# Nanobody substitutions against a Collembola syntaxin domain protein

The target is a Syntaxin 6/10/61 N-terminal domain-containing protein from Collembola.

Target sequence: MSLDDPFIVVKDEVCKALGRTRELFQHWSENCQGSNEVSEWVASQLRNGLRSLEWDLDDLEATLAIAKRQGLRDNKEISSRLNFIIKTRQEIQISIILWRNWEIKR

Starting nanobody (numbered sequentially along the chain): QVQLQESGGGLVQAGGSLRLSCAASAALSSIKTVGWYRQAPGKERAAAAAALGDVPLGAADSVKGRFTISRDNAKNTVYLQMNSLKPEDTAVYYCAARRWGFDALLYWGQGTQVTVSS

Predicted complex (target, then binder):
Amino acid sequence: MSLDDPFIVVKDEVCKALGRTRELFQHWSENCQGSNEVSEWVASQLRNGLRSLEWDLDDLEATLAIAKRQGLRDNKEISSRLNFIIKTRQEIQISIILWRNWEIKR
Amino acid sequence: QVQLQESGGGLVQAGGSLRLSCAASAALSSIKTVGWYRQAPGKERAAAAAALGDVPLGAADSVKGRFTISRDNAKNTVYLQMNSLKPEDTAVYYCAARRWGFDALLYWGQGTQVTVSS
Repeated sequence: MSLDDPFIVVKDEVCKALGRTRELFQHWSENCQGSNEVSEWVASQLRNGLRSLEWDLDDLEATLAIAKRQGLRDNKEISSRLNFIIKTRQEIQISIILWRNWEIKR
Repeated sequence: QVQLQESGGGLVQAGGSLRLSCAASAALSSIKTVGWYRQAPGKERAAAAAALGDVPLGAADSVKGRFTISRDNAKNTVYLQMNSLKPEDTAVYYCAARRWGFDALLYWGQGTQVTVSS
């Protein structure tokens, strides 16, 4: 099936992944002093989620570059979509830093 | 689990064309992105072209304008059309795919050799 507007489809996936990532971070922060097995499982799920989010954001940026070059969207829509990408990257950057620091110290 | 199998490689003279195929074991509707990567002898594997569904995401500068990605959903197959081939395009070509959902795995094919003679 062709994607009519791939930005919207991937954005929906990103929003779901952000929700899952927030849940994993809350669980990890509340239980990081608990079982080593639970902490490793949560860290693995978090690593996979953050990697997937980074790939999706890269894909979203690529769709915007193509849309802008081809004149498919007006400048206001392009700016709105770019703002979503920027804010999403900012949110996960904090999570990436915290997760990386945990992996180093463990 | 997605299995990928490349085909269509071979020996071609400079200036020639090849079309690579990547057959997937899952419906292409379940696959978010497909990328074509290549690894020349002694070099690291590098991205050549990628698509999100039917939408091309771009191609590496070294192949821009010469390589085109496409798909045939009925055959569960993604293609890389390679035109105006140069000896520096000689490499093993791999397809890789990501599925929709929270799967962070990148599924790889085994590769197909493309050799461009001068």

All structures and binding effects described here are model predictions, not laboratory measurements.

## Design 1: Phe102→Met

Phe102, in the binder's CDR3, packs against target Ala17 and Arg20. With methionine there, the design scores below the parent (the best design so far, here the starting nanobody). No reliable complex is predicted, perhaps because a flexible chain replaces the flat ring poorly in this setting.

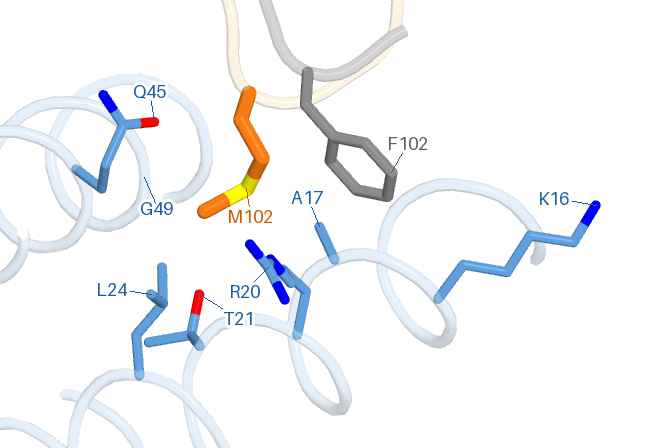
Phe102→Met near target Ala17 and Arg20, with the old side chain gray, the new one orange and target residues blue. Each close-up shows one of several predicted models, with close polar atoms joined by dashes; the description keeps to bonds found in a majority of the models.

## Design 2: Leu52→Phe, Arg98→Ser, Phe102→Arg, Ala104→Leu

In CDR2, Leu52 contacts target Leu3, Pro6 and Val10. In CDR3, Arg98 lies against target Trp55 and forms salt bridges with Asp56 and Asp59, Phe102 meets Ala17 and Arg20, and Ala104 meets Asn48. Predicted binding is weaker, and the binder's placement is uncertain. Serine cannot make those salt bridges, but no single substitution can be blamed.

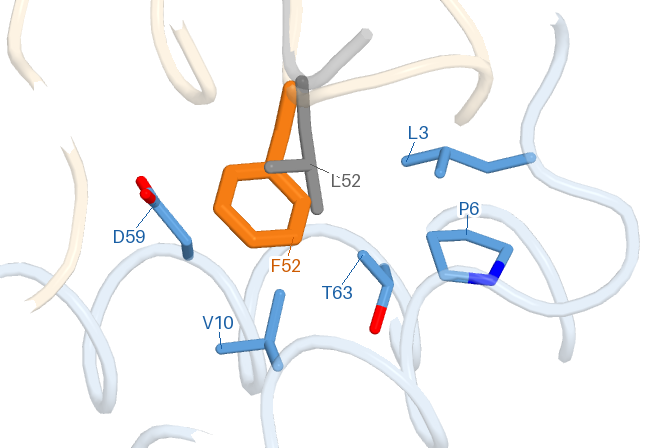
Leu52→Phe near target Leu3, Pro6 and Val10, overlaid on the parent's pose.

## Design 3: Phe102→Glu

Glutamate replaces the ring that rests on target Ala17 and Arg20. This design scores below the parent and lacks a dependable binding mode. Any attraction to Arg20 apparently fails to offset the lost nonpolar surface.

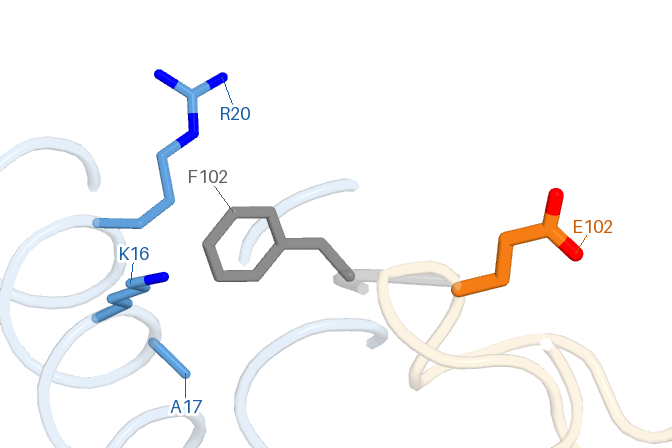
Phe102→Glu near target Lys16, Ala17 and Arg20, overlaid on the parent's pose.

## Design 4: Thr33→Met, Leu52→Asn, Gly58→Asp, Arg98→His

Thr33 (CDR1) grazes target Asp59, and Gly58 (CDR2) grazes Ile66. Leu52 covers the target's nonpolar patch around Val10, while Arg98 pairs with Asp56 and Asp59. The combination weakens predicted binding and leaves the complex unresolved. Reduced packing and lost positive charge may both contribute.

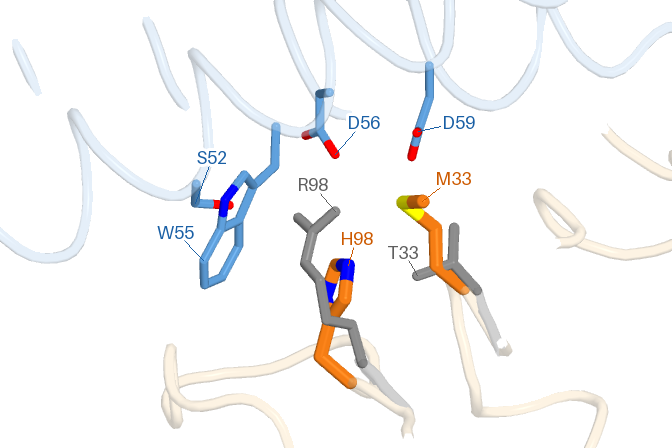
Arg98→His and Thr33→Met near target Trp55, Asp56 and Asp59, overlaid on the parent's pose.

## Design 5: Gly53→Arg, Trp100→Val, Phe102→Trp, Leu106→Ser

Gly53 (CDR2) brushes target Leu3, and Leu106 (CDR3) brushes Trp55. Trp100 packs against target Val9 and Glu13, and Phe102 against Ala17 and Arg20. The result scores below the parent. Without a trustworthy model of the complex, the individual effects cannot be separated.

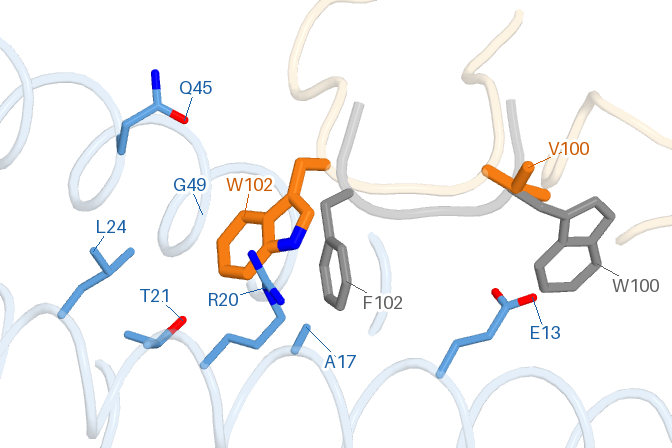
Phe102→Trp and Trp100→Val near target Glu13, Ala17 and Arg20.

## Design 6: Thr33→His, Phe102→Glu

Thr33 makes marginal contact with target Asp59, and Phe102 lies on Ala17 and Arg20. Predicted binding is weaker, with no settled orientation. Glu102 is already unfavorable alone, and His33 does not rescue it.

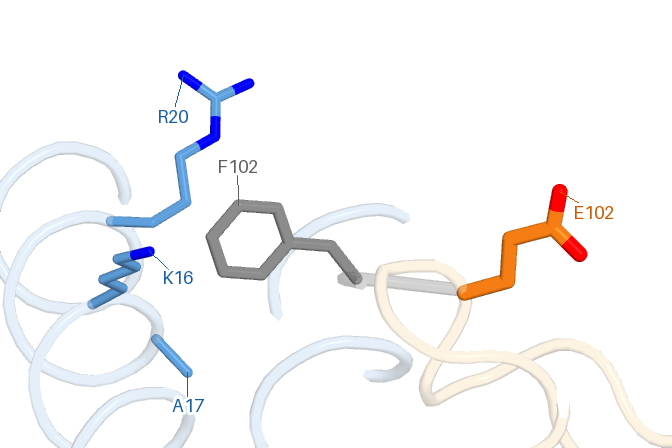
Phe102→Glu near target Lys16, Ala17 and Arg20, overlaid on the parent's pose.

## Design 7: Phe102→Ile

Isoleucine offers a branched, nonpolar alternative to the ring on target Ala17 and Arg20. It scores below the parent and yields no reliable complex. Hydrophobicity alone seems insufficient here, suggesting that shape matters.

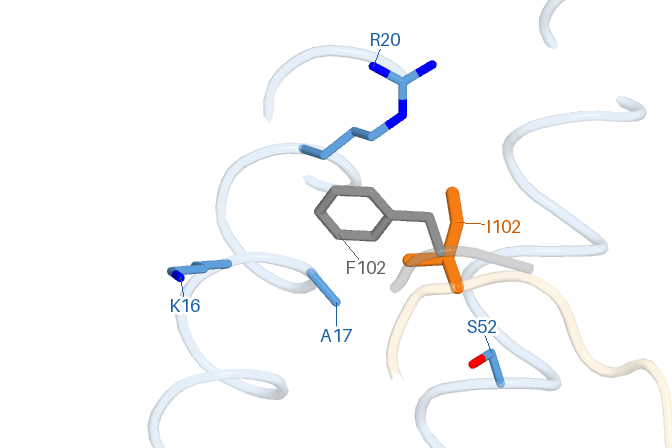
Phe102→Ile near target Lys16, Ala17 and Arg20.

## Design 8: Gly101→Asp

The backbone of CDR3 Gly101 hydrogen-bonds to target Glu13. Aspartate gives weaker predicted binding and an uncertain placement. It may repel Glu13 or restrict a loop conformation that glycine permits.

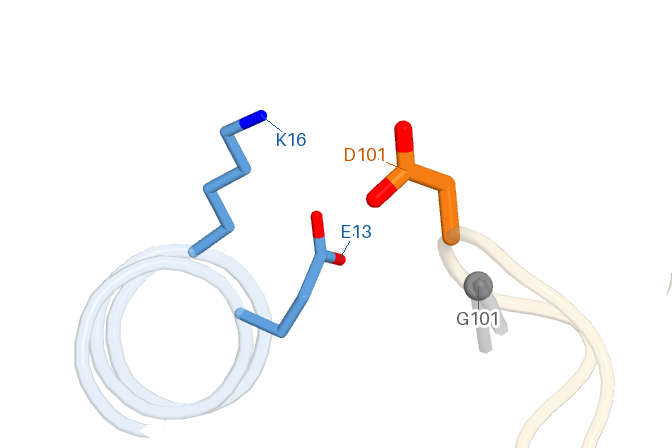
Gly101→Asp near target Glu13 and Lys16.

## Design 9: Leu106→Tyr

Leu106 only just reaches target Trp55. With tyrosine, predicted binding is stronger, and this design becomes the parent. Tyr106 packs against Trp55, while binder Thr33 gains a hydrogen bond to target Asp59 and binder Trp100 reaches target Leu3. The larger ring probably helps seat this version of the binder.

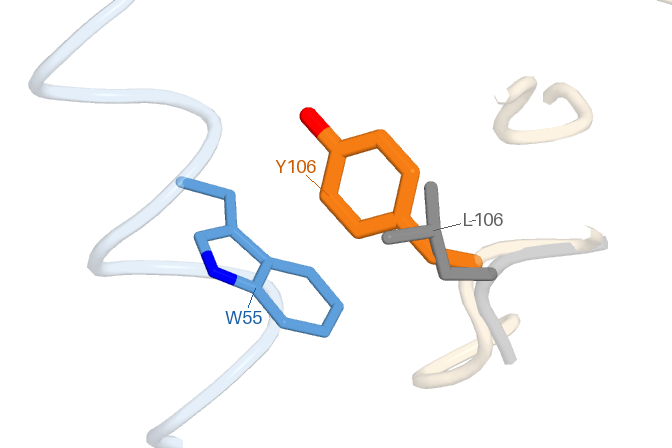
Leu106→Tyr beside target Trp55.

## Design 10: Tyr106→His

Histidine replaces the tyrosine resting on target Trp55. The design scores below the parent, so tyrosine stays. His106 still packs against Trp55, but binder Thr33 loses its hydrogen bond to target Asp59. A ring contact alone does not appear to account for tyrosine's benefit.

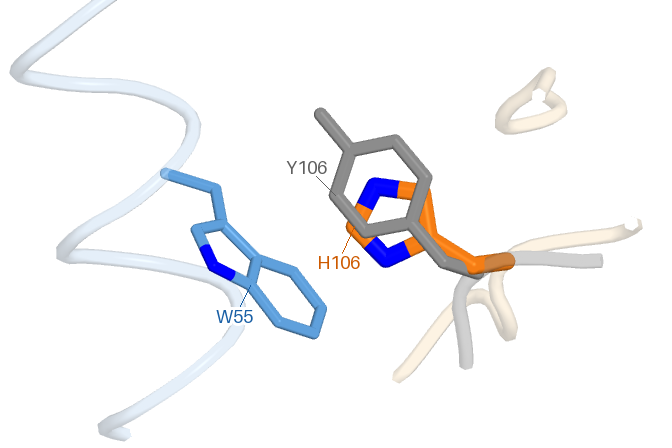
Tyr106→His beside target Trp55.

## Design 11: Gly53→Arg

Gly53 lightly contacts Met1 and Leu3 at the target's N-terminus. Arginine weakens predicted binding, and the model finds no convincing arrangement. A long, charged side chain may crowd this nonpolar spot or disturb CDR2.

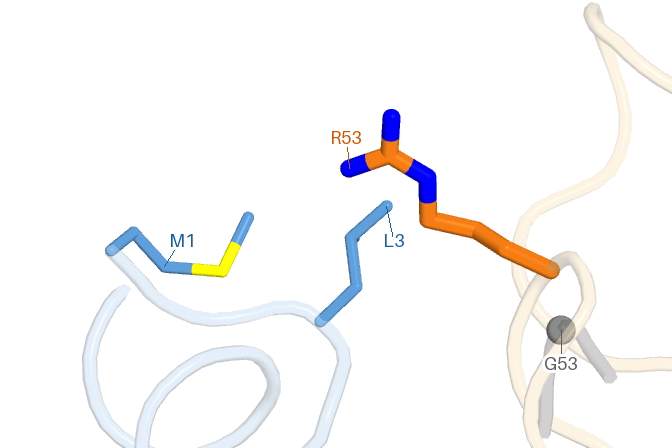
Gly53→Arg near target Met1 and Leu3.

## Design 12: Phe102→Asn

In the current parent, Phe102 contacts target Ala17, Arg20 and Gly49. The asparagine variant scores below it, with its binding mode unresolved. A short polar amide probably covers this surface poorly.

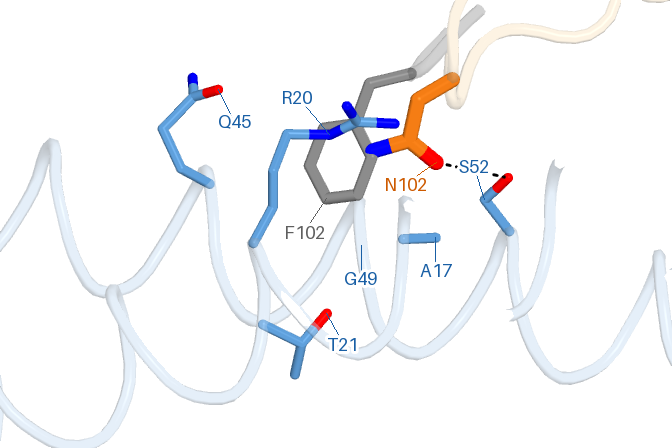
Phe102→Asn near target Ala17, Arg20 and Gly49.

## Design 13: Leu52→Arg

Leu52 packs against target Leu3, Pro6 and Val10. Arginine strengthens predicted binding and is carried forward. Arg52 keeps the Val10 contact, packs against Asp59 and forms salt bridges with target Glu13, Asp56 and Asp59. It likely suits the site because its stem lies on nonpolar surface while its charged tip reaches the acidic cluster.

The binder also shifts. Arg98 gains a hydrogen bond to the backbone of target Trp55, and Ala104 meets target Arg51. Trp100 leaves target Leu3 and Val9, and Gly101 loses its bond to Glu13.

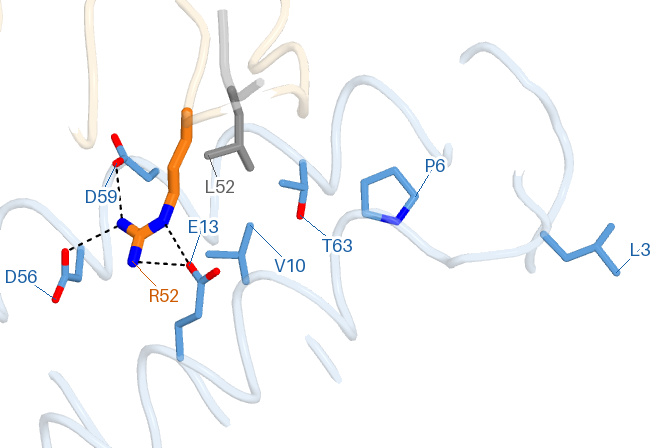
Leu52→Arg near target Val10, Glu13, Asp56 and Asp59.

## Design 14: Arg52→Leu, Gly58→Pro, Phe102→Trp, Tyr106→Glu

Arg52 engages the acidic cluster, Gly58 grazes target Ile66, and Tyr106 rests on Trp55. Phe102 now touches target Gly49 and hydrogen-bonds through its backbone to Asn48. Predicted binding is much weaker.

The binder shifts again. Leu52 retains only Val10, and Glu106 scarcely reaches Trp55, although Pro58 packs against Ile66 and Trp102 spreads over target Ala17, Arg20, Thr21, Leu24 and Gly49. The added packing may not compensate for Arg52's salt bridges, but this design does not isolate the cause.

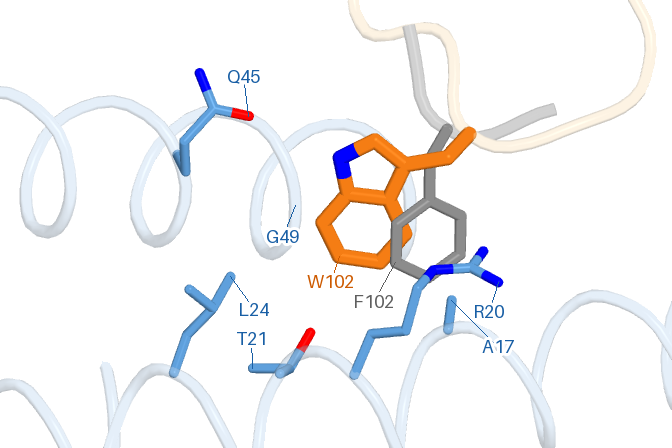
Phe102→Trp near target Arg20, Thr21 and Leu24, with the parent overlaid on the new pose.

## Design 15: Phe102→Met

Methionine is introduced in the Arg52 parent, where Phe102 adjoins target Asn48 and Gly49. The design scores far below the parent and cannot be placed reliably. With the surrounding loop unchanged, the ring still appears important.

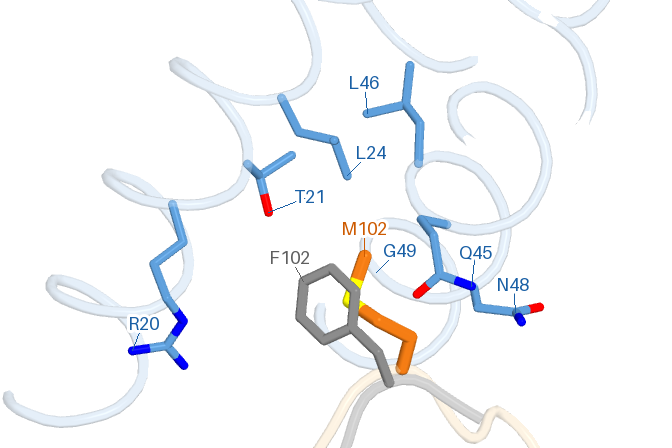
Phe102→Met near target Arg20, Asn48 and Gly49.

## Design 16: Leu105→Glu, Tyr106→Glu

In CDR3, Leu105 brushes target Trp55 and Tyr106 packs against it. The double substitution scores above the parent and replaces it. Both glutamates make only slight contact with Trp55. Binder Lys32 (CDR1) gains a hydrogen bond to target Ser52, while Arg98 loses its Trp55 backbone bond and its Asp56 salt bridge. These contacts do not explain the gain, but a ring at position 106 is evidently dispensable here.

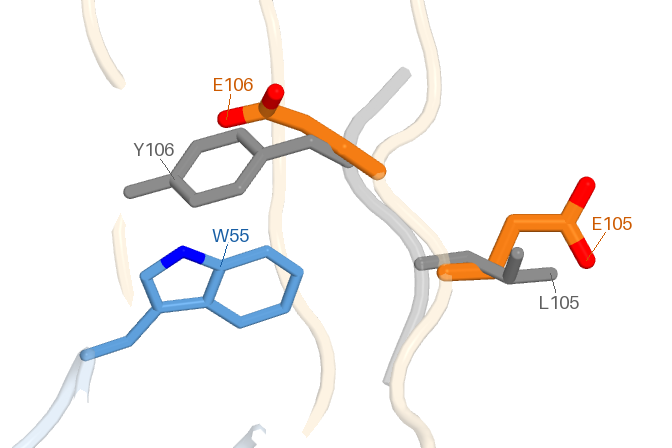
Leu105→Glu and Tyr106→Glu beside target Trp55.

## Design 17: Gly58→Met, Arg99→Leu, Phe102→Met, Asp103→Asn

Gly58 grazes target Ile66, and Arg99 has no stable target contact. Phe102 now packs against target Arg20, Leu24, Gln45 and Gly49, while Asp103 skims Ser52 and Trp55. Predicted binding is stronger, and all four substitutions are kept.

Met58 and Leu99 make no lasting contact, Met102 packs only against Arg20, and Asn103 skims Asn48, Ser52 and Trp55. Binder Thr33 and Arg98 lose their polar interactions with target Asp59. The contacts offer no clear reason for the improvement. Since Met102 is unfavorable alone in earlier parents, its effect probably depends on the accompanying sequence.

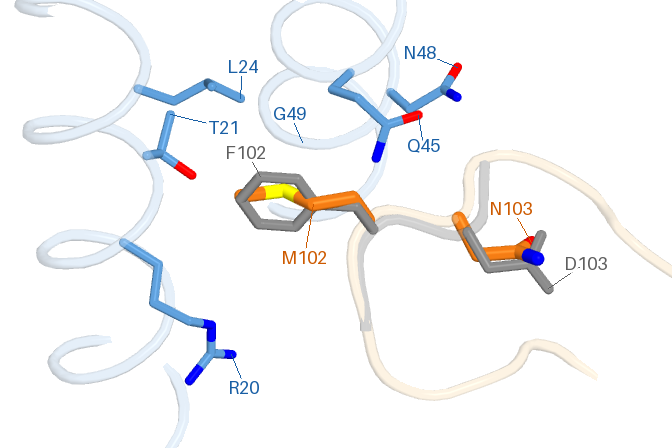
Phe102→Met and Asp103→Asn near target Arg20, Asn48 and Gly49.

## Design 18: Arg52→Lys

Arg52 lies on target Val10 and pairs with Glu13, Asp56 and Asp59. With lysine, predicted binding is much weaker and no dependable complex emerges. Positive charge alone seems inadequate, possibly because lysine's compact amino group cannot span the carboxylates as arginine's broad guanidinium does.

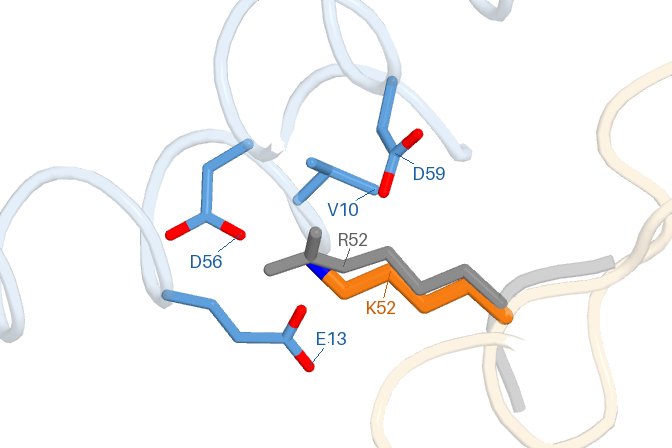
Arg52→Lys near target Val10, Glu13, Asp56 and Asp59, overlaid on the parent's pose.

## Design 19: Lys32→His, Pro56→Leu, Leu57→Trp, Trp100→Asn

Lys32 hydrogen-bonds to target Ser52 and forms a salt bridge with Asp56. In CDR2, Pro56 brushes target Ile66 and Leu57 packs against Asp59 and Ala62, while CDR3 Trp100 rests on Glu13. The design scores far below the parent, with its position on the target uncertain. Lost charge pairing, altered packing and a changed loop shape are all possible causes.

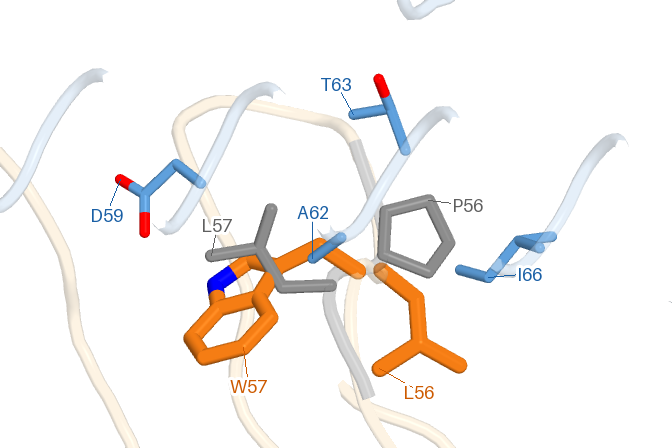
Leu57→Trp and Pro56→Leu near target Asp59, Ala62 and Ile66, overlaid on the parent's pose.

## Best design

Design 17 is the best overall, with much stronger predicted binding than the starting nanobody and a confidently modelled interface. Relative to the start, it carries Leu52→Arg, Gly58→Met, Arg99→Leu, Phe102→Met, Asp103→Asn, Leu105→Glu and Leu106→Glu.

Final sequence: QVQLQESGGGLVQAGGSLRLSCAASAALSSIKTVGWYRQAPGKERAAAAAARGDVPLMAADSVKGRFTISRDNAKNTVYLQMNSLKPEDTAVYYCAARLWGMNAEEYWGQGTQVTVSS

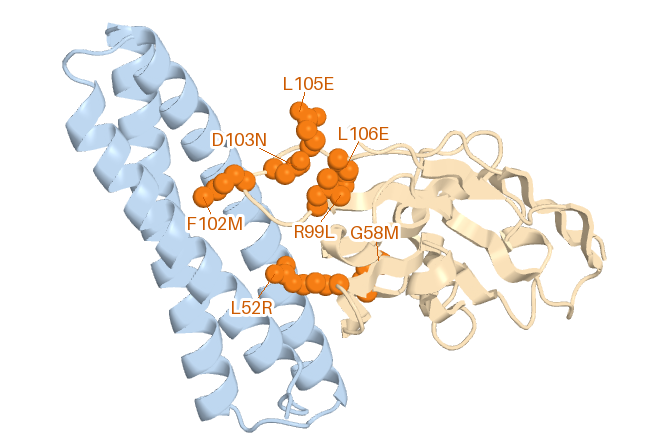
The final complex, with the target pale blue, the binder pale orange and side chains that differ from the start as orange spheres.

## What the predictions favor

The predictions favor basic side chains facing the target's acidic cluster of Glu13, Asp56 and Asp59. The clearest evidence is for arginine at binder position 52, which also covers target Val10 and outperforms both leucine and lysine. Binder Lys32 adds interactions with target Asp56 and Ser52.

Packing surrounds this center: binder Val55 on target Pro6, Leu57 on Asp59 and Ala62, Arg98 on Trp55, Trp100 on Glu13, and Ala104 on Asn48 and Arg51. These residues are reasonable to retain, although none is tested alone.

Binder position 102, facing target Arg20, favors phenylalanine over every single replacement tried, and methionine is accepted only alongside other changes. Position 106 is also context dependent, accepting tyrosine or, together with Glu105, glutamate.

The predictions argue against isolated polar or branched replacements at binder position 102, arginine in place of Gly53, and aspartate in place of Gly101. Framework Lys64 remains close to target Arg69, a potentially repulsive pairing that is untested.